The target is a cytoplasmic protein from Gammaproteobacteria, or possibly one domain of it: MPDYGEKKEQPVADRFLEIPWDALETDILHALVEEFVSREGTDYGSVELSLAEKAEQVISGVKNKRYVILFDQEMQSCHVADKNNWDDSVKRGL

The starting antibody Fv, with its heavy chain (HC) and light chain (LC) each numbered sequentially: VH: EVQLVESGGGLVQPGGSLRLSCAASGYTSSYDSFHWVRQAPGKGLEWVARVIPYDDSTSYNQKFKGRFTLSVDNSKNTAYLQMNSLRAEDTAVYYCARETLLWWGQGTLVTVSS VL: DIQMTQSPSSLSASVGDRVTITCRSSQSLLDSNGNNRLHWYQQKPGKAPKLLIYTADVLQSGVPSRFSGSGSGTDFTLTISSLQPEDFATYFCSQNYGSVYTFGQGTKVEIK

Folding the sequences together gives this model.
């Protein structure tokens, strides 16, 4: 008989680590932010922003705790995420 | 922690010019914008302009475009506000701020008077 | 430009009072990332402004928990749950939707 158990739900806090933004080298922080900005390329407002303007806002958001930097231990990569969404995910995983 | 020191304020006659400086120290990123915000005596805050060191791009309050020019010297981590054709209503404390107005200097007073 | 209107322009309150200040924008401040580009500042006489609340509802480090922000789109609120003597100051909202910044006219909070 196959010995396959039900997959255990892993708390998001076990898979993802929050990385302080000031623990990253500046060029690494810039690369993460630039990747995030390039994926979020749709403007919904009346003002078109440049890459530098979008990056400035995201970096300010990281420094002001609107965003968090997460290390995915499974994928072995970092990404920028919304702090409220992260906090909600942590609450649901408890 | 970021520290900001403004300088270059003073008394000037109408029609004159001044150049304000804002020297920044502490952690910095080329995406961290420099801003100028002013406050006339007893009045509210008025945003003037900002520059992003990464590409020297600027954005101005349209009220000041043409008279005020904002620039950055990345080798000194310093921003400059060149103010020309000054008027009495330009009398204010001029604050330097950084990182989308997170860090503020103590301000420098500009008085435009005959 | 996006106009920012604060209410009230001034108020008098006693230590321990709950204080509510509102800020209304002429258009939505919700950006494509889902952030309300609205911030709250405190300014004491003779001092530079100090950031209290980032993007409507994120409390800054070192700011007492009696301060909170709420709202979305065009209507925003700053609340001081129990006013303290050091909170007598002028409060400003600001917006940075896009590349142009504007401030509300300010709300002066005075001792009753």
């Amino acid at each position: 008989m196959p010995d396959y158990g039900e997959k255990k739900e892993q708390p998001v806090a076990d898979r993802f680590l929050e990385i302080p933004w000031d623990a990253l080298e500046t060029d690494i922080l810039h690369a993460l932010v630039e990747e995030f900005v390039s994926r979020e390329g749709t403007d919904y407002g009346s003002v078109e922003l440049s890459l530098a303007e979008k990056a400035e806002q995201v970096i300010s958001g990281v420094k002001n705790k609107r965003y968090v930097i997460l290390f995915d231990q499974e994928m072995q990569s970092c990404h920028v995420a919304d702090k409220n969404n992260w906090d909600d995910s942590v609450k649901r995983g408890l | 922690e970021v520290q900001l020191v403004e300088s270059g304020g003073g008394l000037v006659q109408p029609g004159g010019s001044l150049r304000l400086s804002c020297a920044a120290s502490g952690y910095t990123s080329s995406y961290d914008s420099f801003h100028w915000v002013r406050q006339a005596p007893g009045k509210g805050l008025e945003w003037v302009a900002r520059v992003i060191p990464y590409d020297d791009s600027t954005s101005y309050n349209q009220k000041f475009k043409g008279r005020f020019t904002l620039s950055v010297d990345n080798s000194k981590n310093t921003a400059y506000l060149q103010m020309n054709s000054l008027r009495a209503e330009d009398t204010a404390v001029y604050y330097c701020a950084r990182e989308t107005l997170l860090w503020w200097g103590q301000g420098t007073l500009v008085t435009v008077s005959s | 430009d996006i106009q920012m209107t604060q209410s009230p322009s001034s108020l008098s309150a006693s230590v321990g009072d709950r204080v509510t200040i509102t800020c209304r924008s002429s258009q939505s401040l919700l950006d494509s990332n889902g952030n309300n580009r609205l911030h709250w500042y405190q300014q004491k006489p003779g001092k530079a402004p100090k950031l209290l609340i980032y993007t409507a509802d994120v409390l800054q480090s070192g700011v007492p928990s009696r301060f909170s922000g709420s709202g979305s789109g065009t209507d925003f609120t700053l609340t001081i749950s129990s006013l303290q003597p050091e909170d007598f100051a002028t409060y400003f909202c600001s917006q940075n939707y896009g590349s142009v910044y504007t401030f509300g006219q300010g709300t002066k909070v005075e001792i009753k």

All structures and binding effects described here are computed, not measured in a laboratory.

Predicted summary for HC Ser33Glu/LC Asn35Lys: a large setback from the starting design. HC Ser33 hydrogen-bonds to the target's Glu56, and LC Asn35 lies against target Arg66 while bonding to Tyr67. The variant has no reliable modelled pose. Each substitution puts like charges together, so repulsion is plausible at either site.

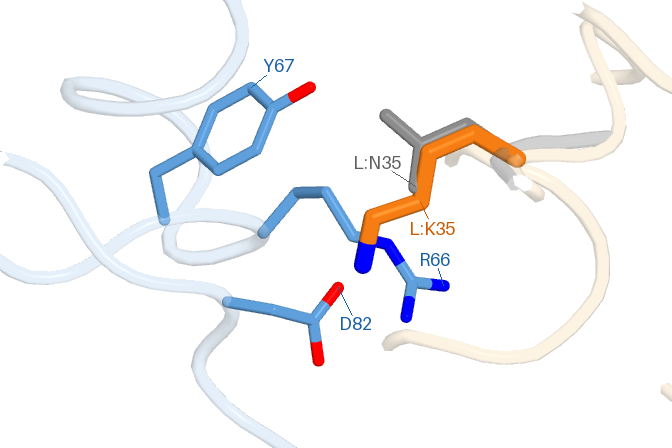
LC Asn35Lys overlaid on the earlier pose near target Arg66, Tyr67 and Asp82, with the old side chain gray, the new one orange and target residues blue. Dashes in these pictures mark polar contacts in a single prediction; the text follows the consensus of the predictions, so the two can differ.

Under HC Ser30Ala/Arg50Gln, predicted binding is far worse. HC Ser30 only grazes the target's His30, but HC Arg50 forms a salt bridge with target Glu53 that neutral glutamine cannot reproduce. That makes it the likelier culprit, though the variant's placement is too uncertain to check.

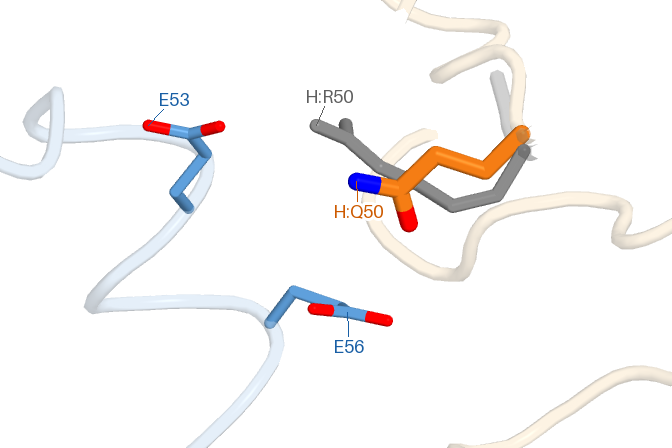
HC Arg50Gln overlaid on the earlier pose, with target Glu53 and Glu56.

Relative to the incumbent, still the starting design, HC Thr100Arg/LC Tyr54Lys sharply lowers predicted affinity. HC Thr100 hydrogen-bonds to target Glu56 and Ser60, while the framework residue LC Tyr54 covers target Ser60, Gly61, Asn64 and Arg66. No convincing complex emerges. Arginine may be too long for the threonine's place, and lysine trades a broad ring for a positive charge near Arg66.

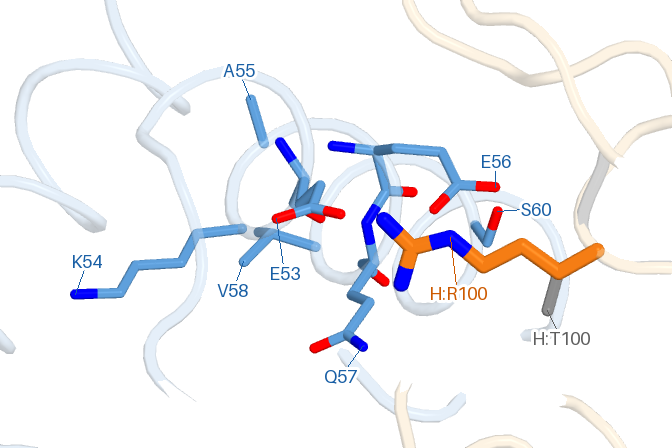
HC Thr100Arg overlaid on the earlier pose, with target Glu53 through Val58 and Ser60.

The computed binding call for HC Tyr31Met/LC Arg37His/LC Asp57Glu is a heavy loss. HC Tyr31 rests on the target's His30, Glu34, Ala52, Ala55 and Ile59, and hydrogen-bonds to Glu34. LC Arg37 touches target Gln57, and LC Asp57 pairs with target Arg66. Methionine lacks tyrosine's ring and hydroxyl, but with no dependable pose the blame cannot be assigned.

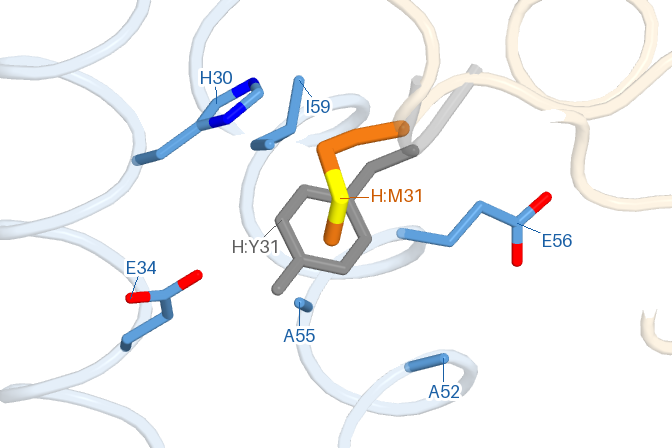
HC Tyr31Met overlaid on the earlier pose, with target His30, Glu34, Ala52, Ala55, Glu56 and Ile59.

The LC Asn35Phe/Ser99Lys pair enhances predicted affinity and becomes the incumbent. LC Phe35 gives up the hydrogen bond to target Tyr67 and instead lies against Arg66, Tyr67 and Asp82. In CDR-L3, where serine hardly reached the target, LC Lys99 runs along Val47 and Leu49, bonds to the Glu48 backbone and forms a salt bridge with Glu53. Lysine suits this patch, with a greasy stem for the hydrophobic residues and a charged tip for the acid, though either substitution could be driving the gain.

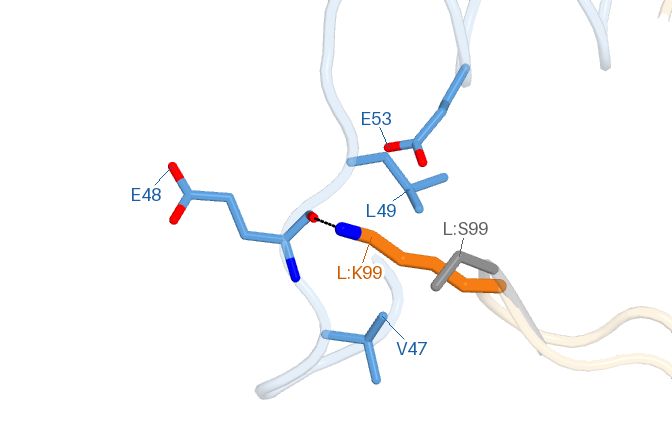
LC Ser99Lys with target Val47, Glu48, Leu49 and Glu53.

Predicted summary for HC Asp32Asn/LC Val58Phe: an improvement, and both are carried forward. HC Asn32 replaces a salt bridge to target Lys63 with a hydrogen bond. LC Phe58 meets the same target residues as valine did, Lys65 and Arg66, perhaps covering their long side chains more fully. Nearby, LC Arg37 gains a bond to target Tyr67, while HC Thr100 loses one to Ser60. The contacts alone do not clearly account for the improvement.

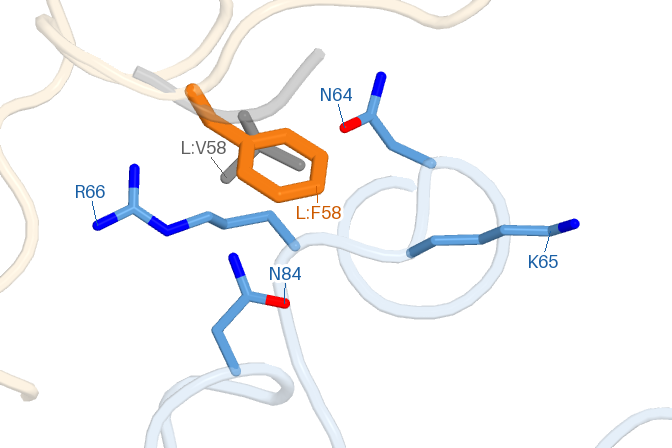
LC Val58Phe with target Asn64, Lys65, Arg66 and Asn84.

Under HC Tyr31Gly/Ile52Tyr/Tyr54Phe, binding is expected to be much worse, and the model cannot settle on a pose. Glycine removes the whole HC Tyr31 side chain from its broad site on the target. HC Ile52 sits against target Ala52 and Glu53, where tyrosine may be too bulky. HC Tyr54 has only marginal contact with target Glu34 and Ala52, so it seems the least likely cause.

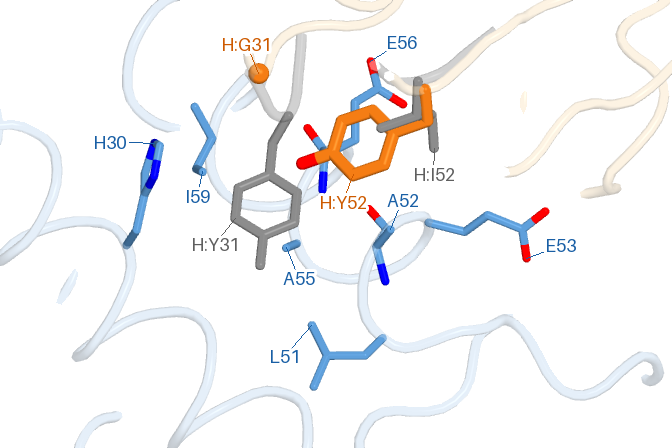
HC Tyr31Gly and Ile52Tyr overlaid on the earlier pose, with target residues including His30, Ala52, Glu53 and Ile59.

With the incumbent as the baseline, HC Ser29Asp/HC Leu102Phe/LC Tyr97Phe raises predicted affinity, and all three are kept. HC Asp29 retains the hydrogen bond to target His30 and adds contact with Ile59. HC Phe102, like the leucine before it, only brushes target Asn64. LC Tyr97 touched target Tyr44 and bonded to the Gly45 backbone, whereas Phe97 lies on Gly45 and Ser46 and makes a backbone-to-backbone bond with Ser46. Dropping the hydroxyl may let these loops settle together differently, but its share of the gain is unknown.

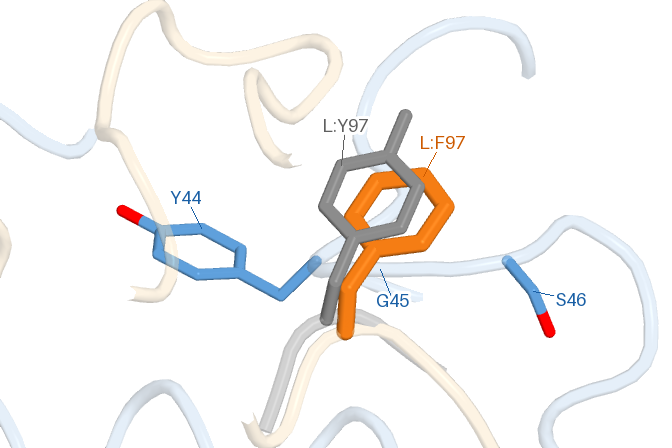
LC Tyr97Phe with target Tyr44, Gly45 and Ser46.

The computed binding call for HC Tyr31Ile/HC Ser33Ala/LC Asp31Pro is a large loss, with no trustworthy pose. Isoleucine cannot make HC Tyr31's hydrogen bond to target Glu34, and alanine lacks the hydroxyl that HC Ser33 offers target Glu56. LC Asp31 rests against target Tyr44, and proline there could also reshape CDR-L1.

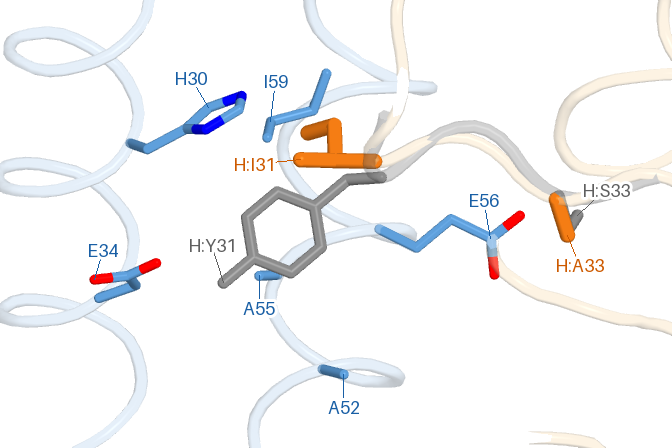
HC Tyr31Ile and Ser33Ala overlaid on the earlier pose, with target His30, Glu34, Ala52, Ala55, Glu56 and Ile59.

The HC Thr28Gly/Ile52Lys pair greatly reduces predicted affinity. HC Thr28 only skims target Lys63, although glycine could loosen CDR-H1. Lysine at HC 52 might seem a match for target Glu53, but it gives up isoleucine's compact fit against Ala52 and Glu53. The complex is too uncertain to show which matters.

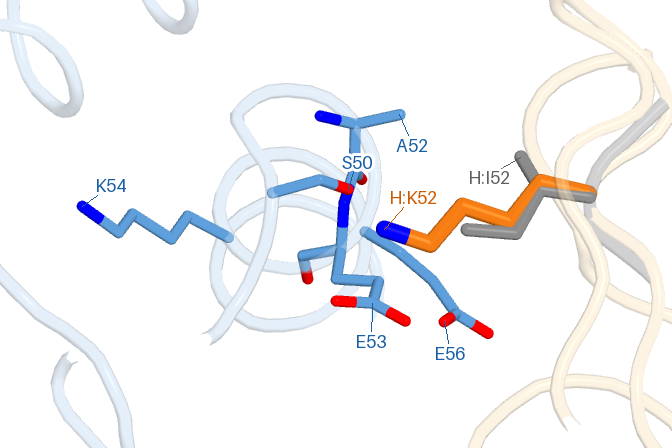
HC Ile52Lys overlaid on the earlier pose, with target Ser50, Ala52, Glu53, Lys54 and Glu56.

Predicted summary for HC Tyr27Gln/Ser30Asn: a roughly neutral change, so the incumbent stays. HC Tyr27 leans on target Trp21 and Lys63, while glutamine keeps only a faint touch on Lys63. HC Asn30 loses serine's slight contact with target His30. These contacts apparently contribute little, even the aromatic one.

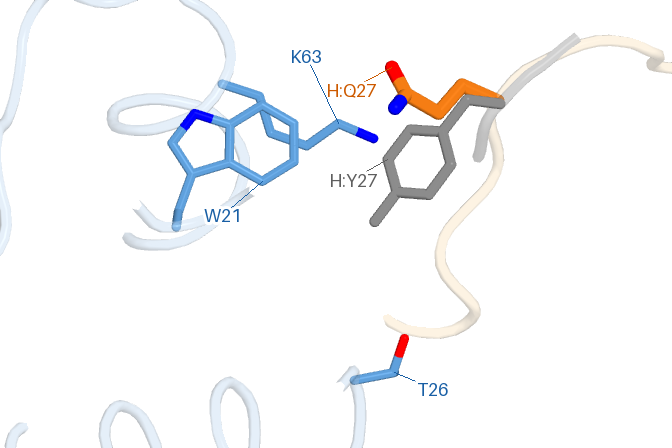
HC Tyr27Gln with target Trp21, Thr26 and Lys63.

Under HC Asn32Arg/LC Phe58Asn, predicted binding is far worse, and no pose is well supported. In the incumbent, HC Asn32 hydrogen-bonds to target Ser60 and Lys63, so arginine would bring bulk and positive charge up against a lysine. Asparagine at LC 58 also removes the hydrophobic cover from target Lys65 and Arg66.

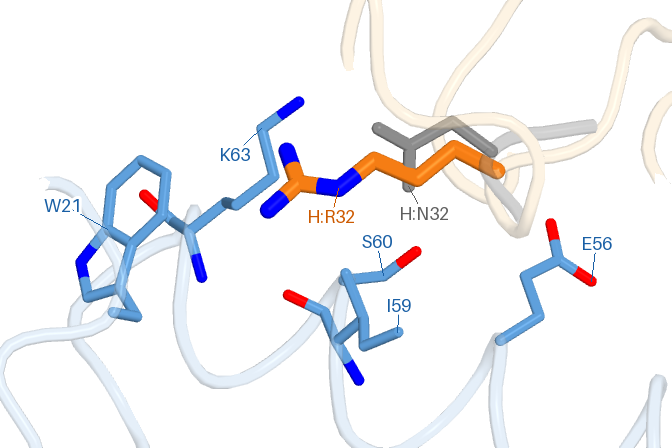
HC Asn32Arg overlaid on the earlier pose, with target Trp21, Glu56, Ile59, Ser60 and Lys63.

Against the incumbent, LC Phe35Tyr/Arg37Leu/Gly98Asp lowers predicted affinity steeply. LC Tyr35 gains a hydrogen bond to target Asp82 but loses phenylalanine's contact with Tyr44 and Tyr67. LC Leu37 cannot replace arginine's bonds to target Gln57 and Tyr67. LC Asp98 reaches target Val47, where glycine only skirted Ser46 and Leu49. LC Ser32 also loses bonds to the target's Gly41 and Asp43 backbone, suggesting that CDR-L1's hold has weakened more widely.

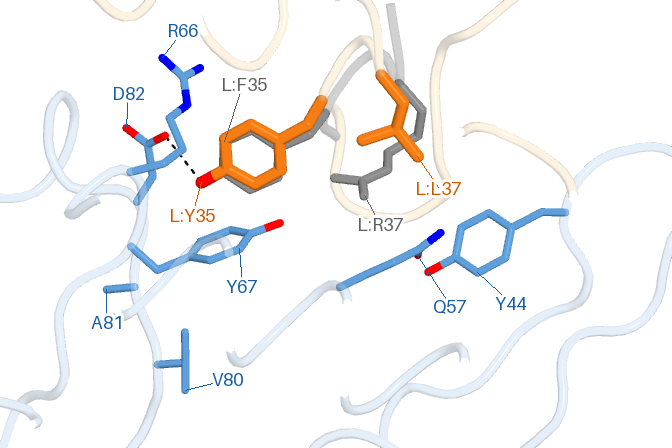
LC Phe35Tyr and Arg37Leu with target residues including Tyr44, Gln57, Arg66, Tyr67 and Asp82.

The computed binding call for HC Ser33Asn/LC Asn96Gln is a loss. HC Asn33 still hydrogen-bonds to target Glu56 but lacks the backbone bond seen with serine. LC Gln96 loses asparagine's bond to target Gln57, and LC Ser32 again lets go of the Gly41 and Asp43 backbone. Both substitutions are polar for polar, so the extra length may be what spoils the geometry.

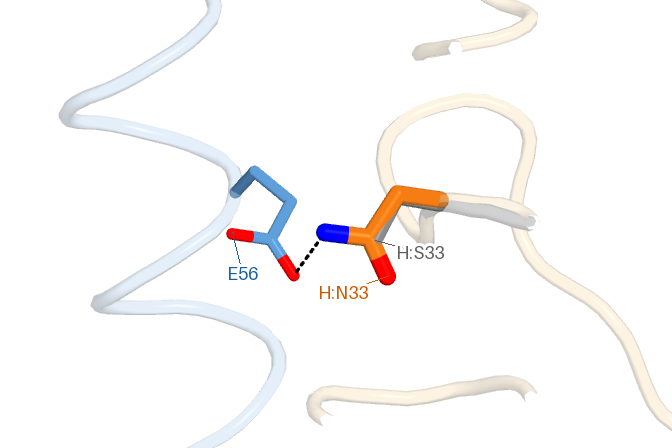
HC Ser33Asn with target Glu56.

The HC Ile52Lys/LC Tyr101Phe pair strongly reduces predicted affinity. HC Lys52 forms a salt bridge with target Glu56, but isoleucine's packing against Ala52 and Glu53 is gone. LC Phe101 loses tyrosine's light contact with target Glu56 and Gln57, and the bonds from HC Asn32 to target Lys63 and from LC Arg37 to target Gln57 disappear. A new salt bridge need not repay the contacts lost around it.

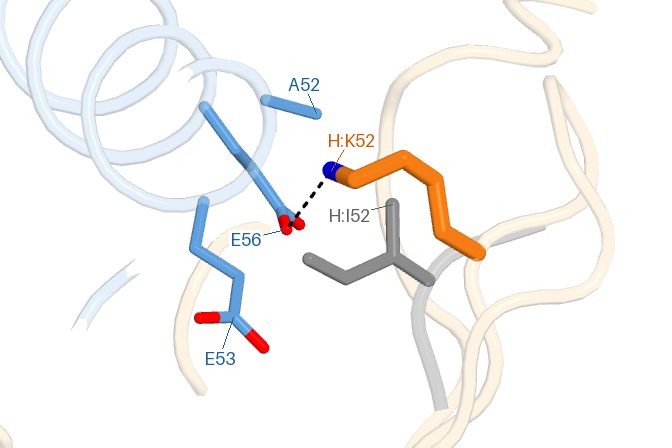
HC Ile52Lys with target Ala52, Glu53 and Glu56.

Predicted summary for HC Tyr27Gln/Tyr54His: little change, and the incumbent is retained. HC Gln27 only grazes target Trp21, Asp22 and Lys63. HC His54 gives up tyrosine's hydrogen bond to target Glu34 and sits loosely by His30 and Glu34. Neither tyrosine appears essential.

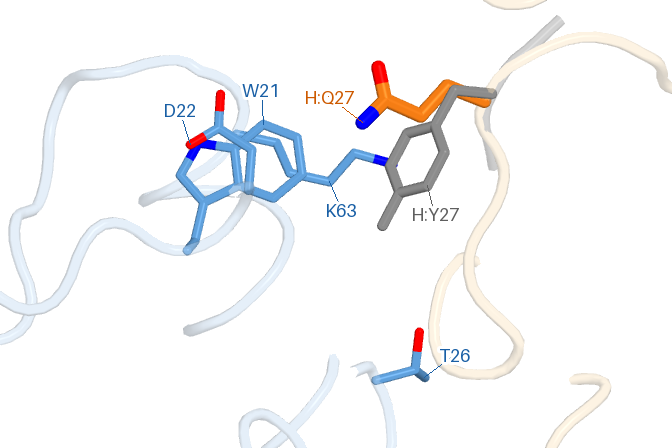
HC Tyr27Gln with target Trp21, Asp22, Thr26 and Lys63.

Under HC Asn32Gly/LC Thr55Glu, binding is modelled as much worse. HC Gly32 has no side chain to bond with target Ser60 and Lys63. LC Glu55 looks like a partner for target Arg66, yet hardly meets it, losing both the side-chain and backbone bonds that threonine made. LC Ser32's bonds to the target backbone suffer too. Fit may matter more than charge at LC 55.

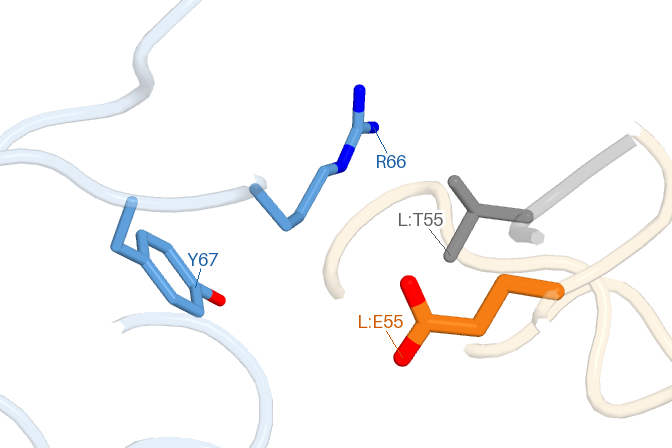
LC Thr55Glu with target Arg66 and Tyr67.

With the incumbent as the baseline, HC Ser33Asn/LC Tyr54His/LC Phe97Gln lowers predicted affinity by a wide margin. HC Asn33 again lacks the backbone bond to target Glu56. The smaller LC His54 keeps contact with target Arg66 but leaves Gly61 and Asn64, and LC Gln97 loses the packing and backbone bond at target Gly45 and Ser46. HC Tyr31 also loses its bond to target Glu34. The drop is larger than with the earlier HC Ser33Asn variant, which hints that the LC rings matter.

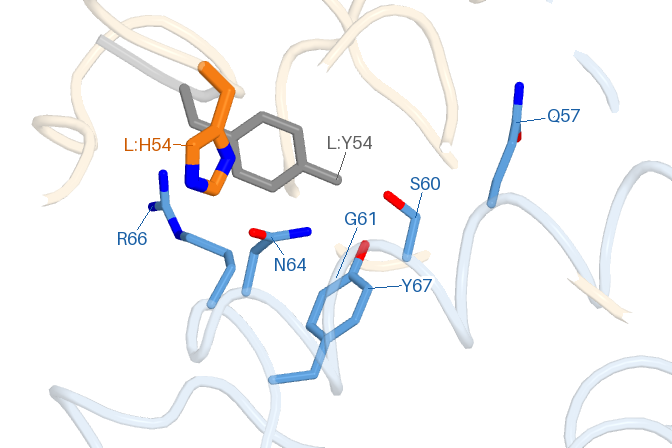
LC Tyr54His with target Gln57, Ser60, Gly61, Asn64, Arg66 and Tyr67.

The best design overall carries HC Ser29Asp/Asp32Asn/Leu102Phe and LC Asn35Phe/Val58Phe/Tyr97Phe/Ser99Lys. Its interface is modelled with confidence, and it is predicted to bind far better than the start.

Its sequence is: VH: EVQLVESGGGLVQPGGSLRLSCAASGYTDSYNSFHWVRQAPGKGLEWVARVIPYDDSTSYNQKFKGRFTLSVDNSKNTAYLQMNSLRAEDTAVYYCARETLFWWGQGTLVTVSS VL: DIQMTQSPSSLSASVGDRVTITCRSSQSLLDSNGFNRLHWYQQKPGKAPKLLIYTADFLQSGVPSRFSGSGSGTDFTLTISSLQPEDFATYFCSQNFGKVYTFGQGTKVEIK

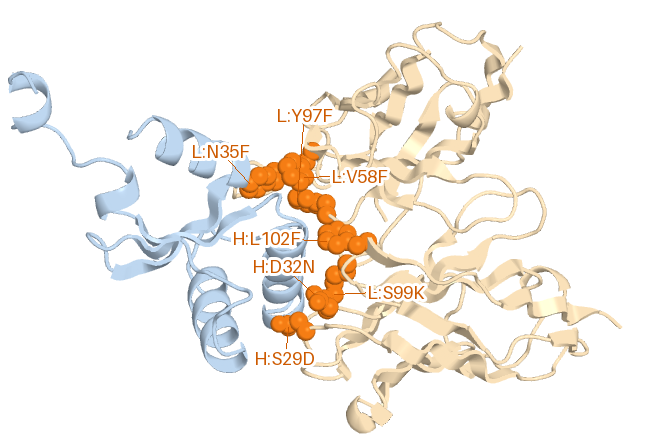
The final complex, with the target pale blue, the binder pale orange and the side chains that differ from the start as orange spheres.

Since substitutions always came in groups, what this target wants has to be inferred. Along its helices, the predictions favor tyrosine at HC 31, a compact hydrophobic residue at HC 52, and short polar side chains at HC 29, 32, 33 and 100, facing target His30, Glu56, Ser60 and Lys63. They favor positive charge toward target Glu53, from HC Arg50 and LC Lys99, and hydrogen bonds to target Gln57 from LC Arg37 and Asn96.

Around target Arg66, the predictions favor aromatic rings at LC 35, 54 and 58, supported by LC Thr55 and Asp57. On the target loop from Gly41 to Ser46, they favor phenylalanine at LC 97 and intact backbone bonds from LC Ser32. HC 27, 30 and 54 look more forgiving.

They argue against placing like charges beside target Glu56, Lys63 or Arg66, replacing HC Tyr31, enlarging short hydrogen-bonding side chains, and trading a close fit for a possible salt bridge.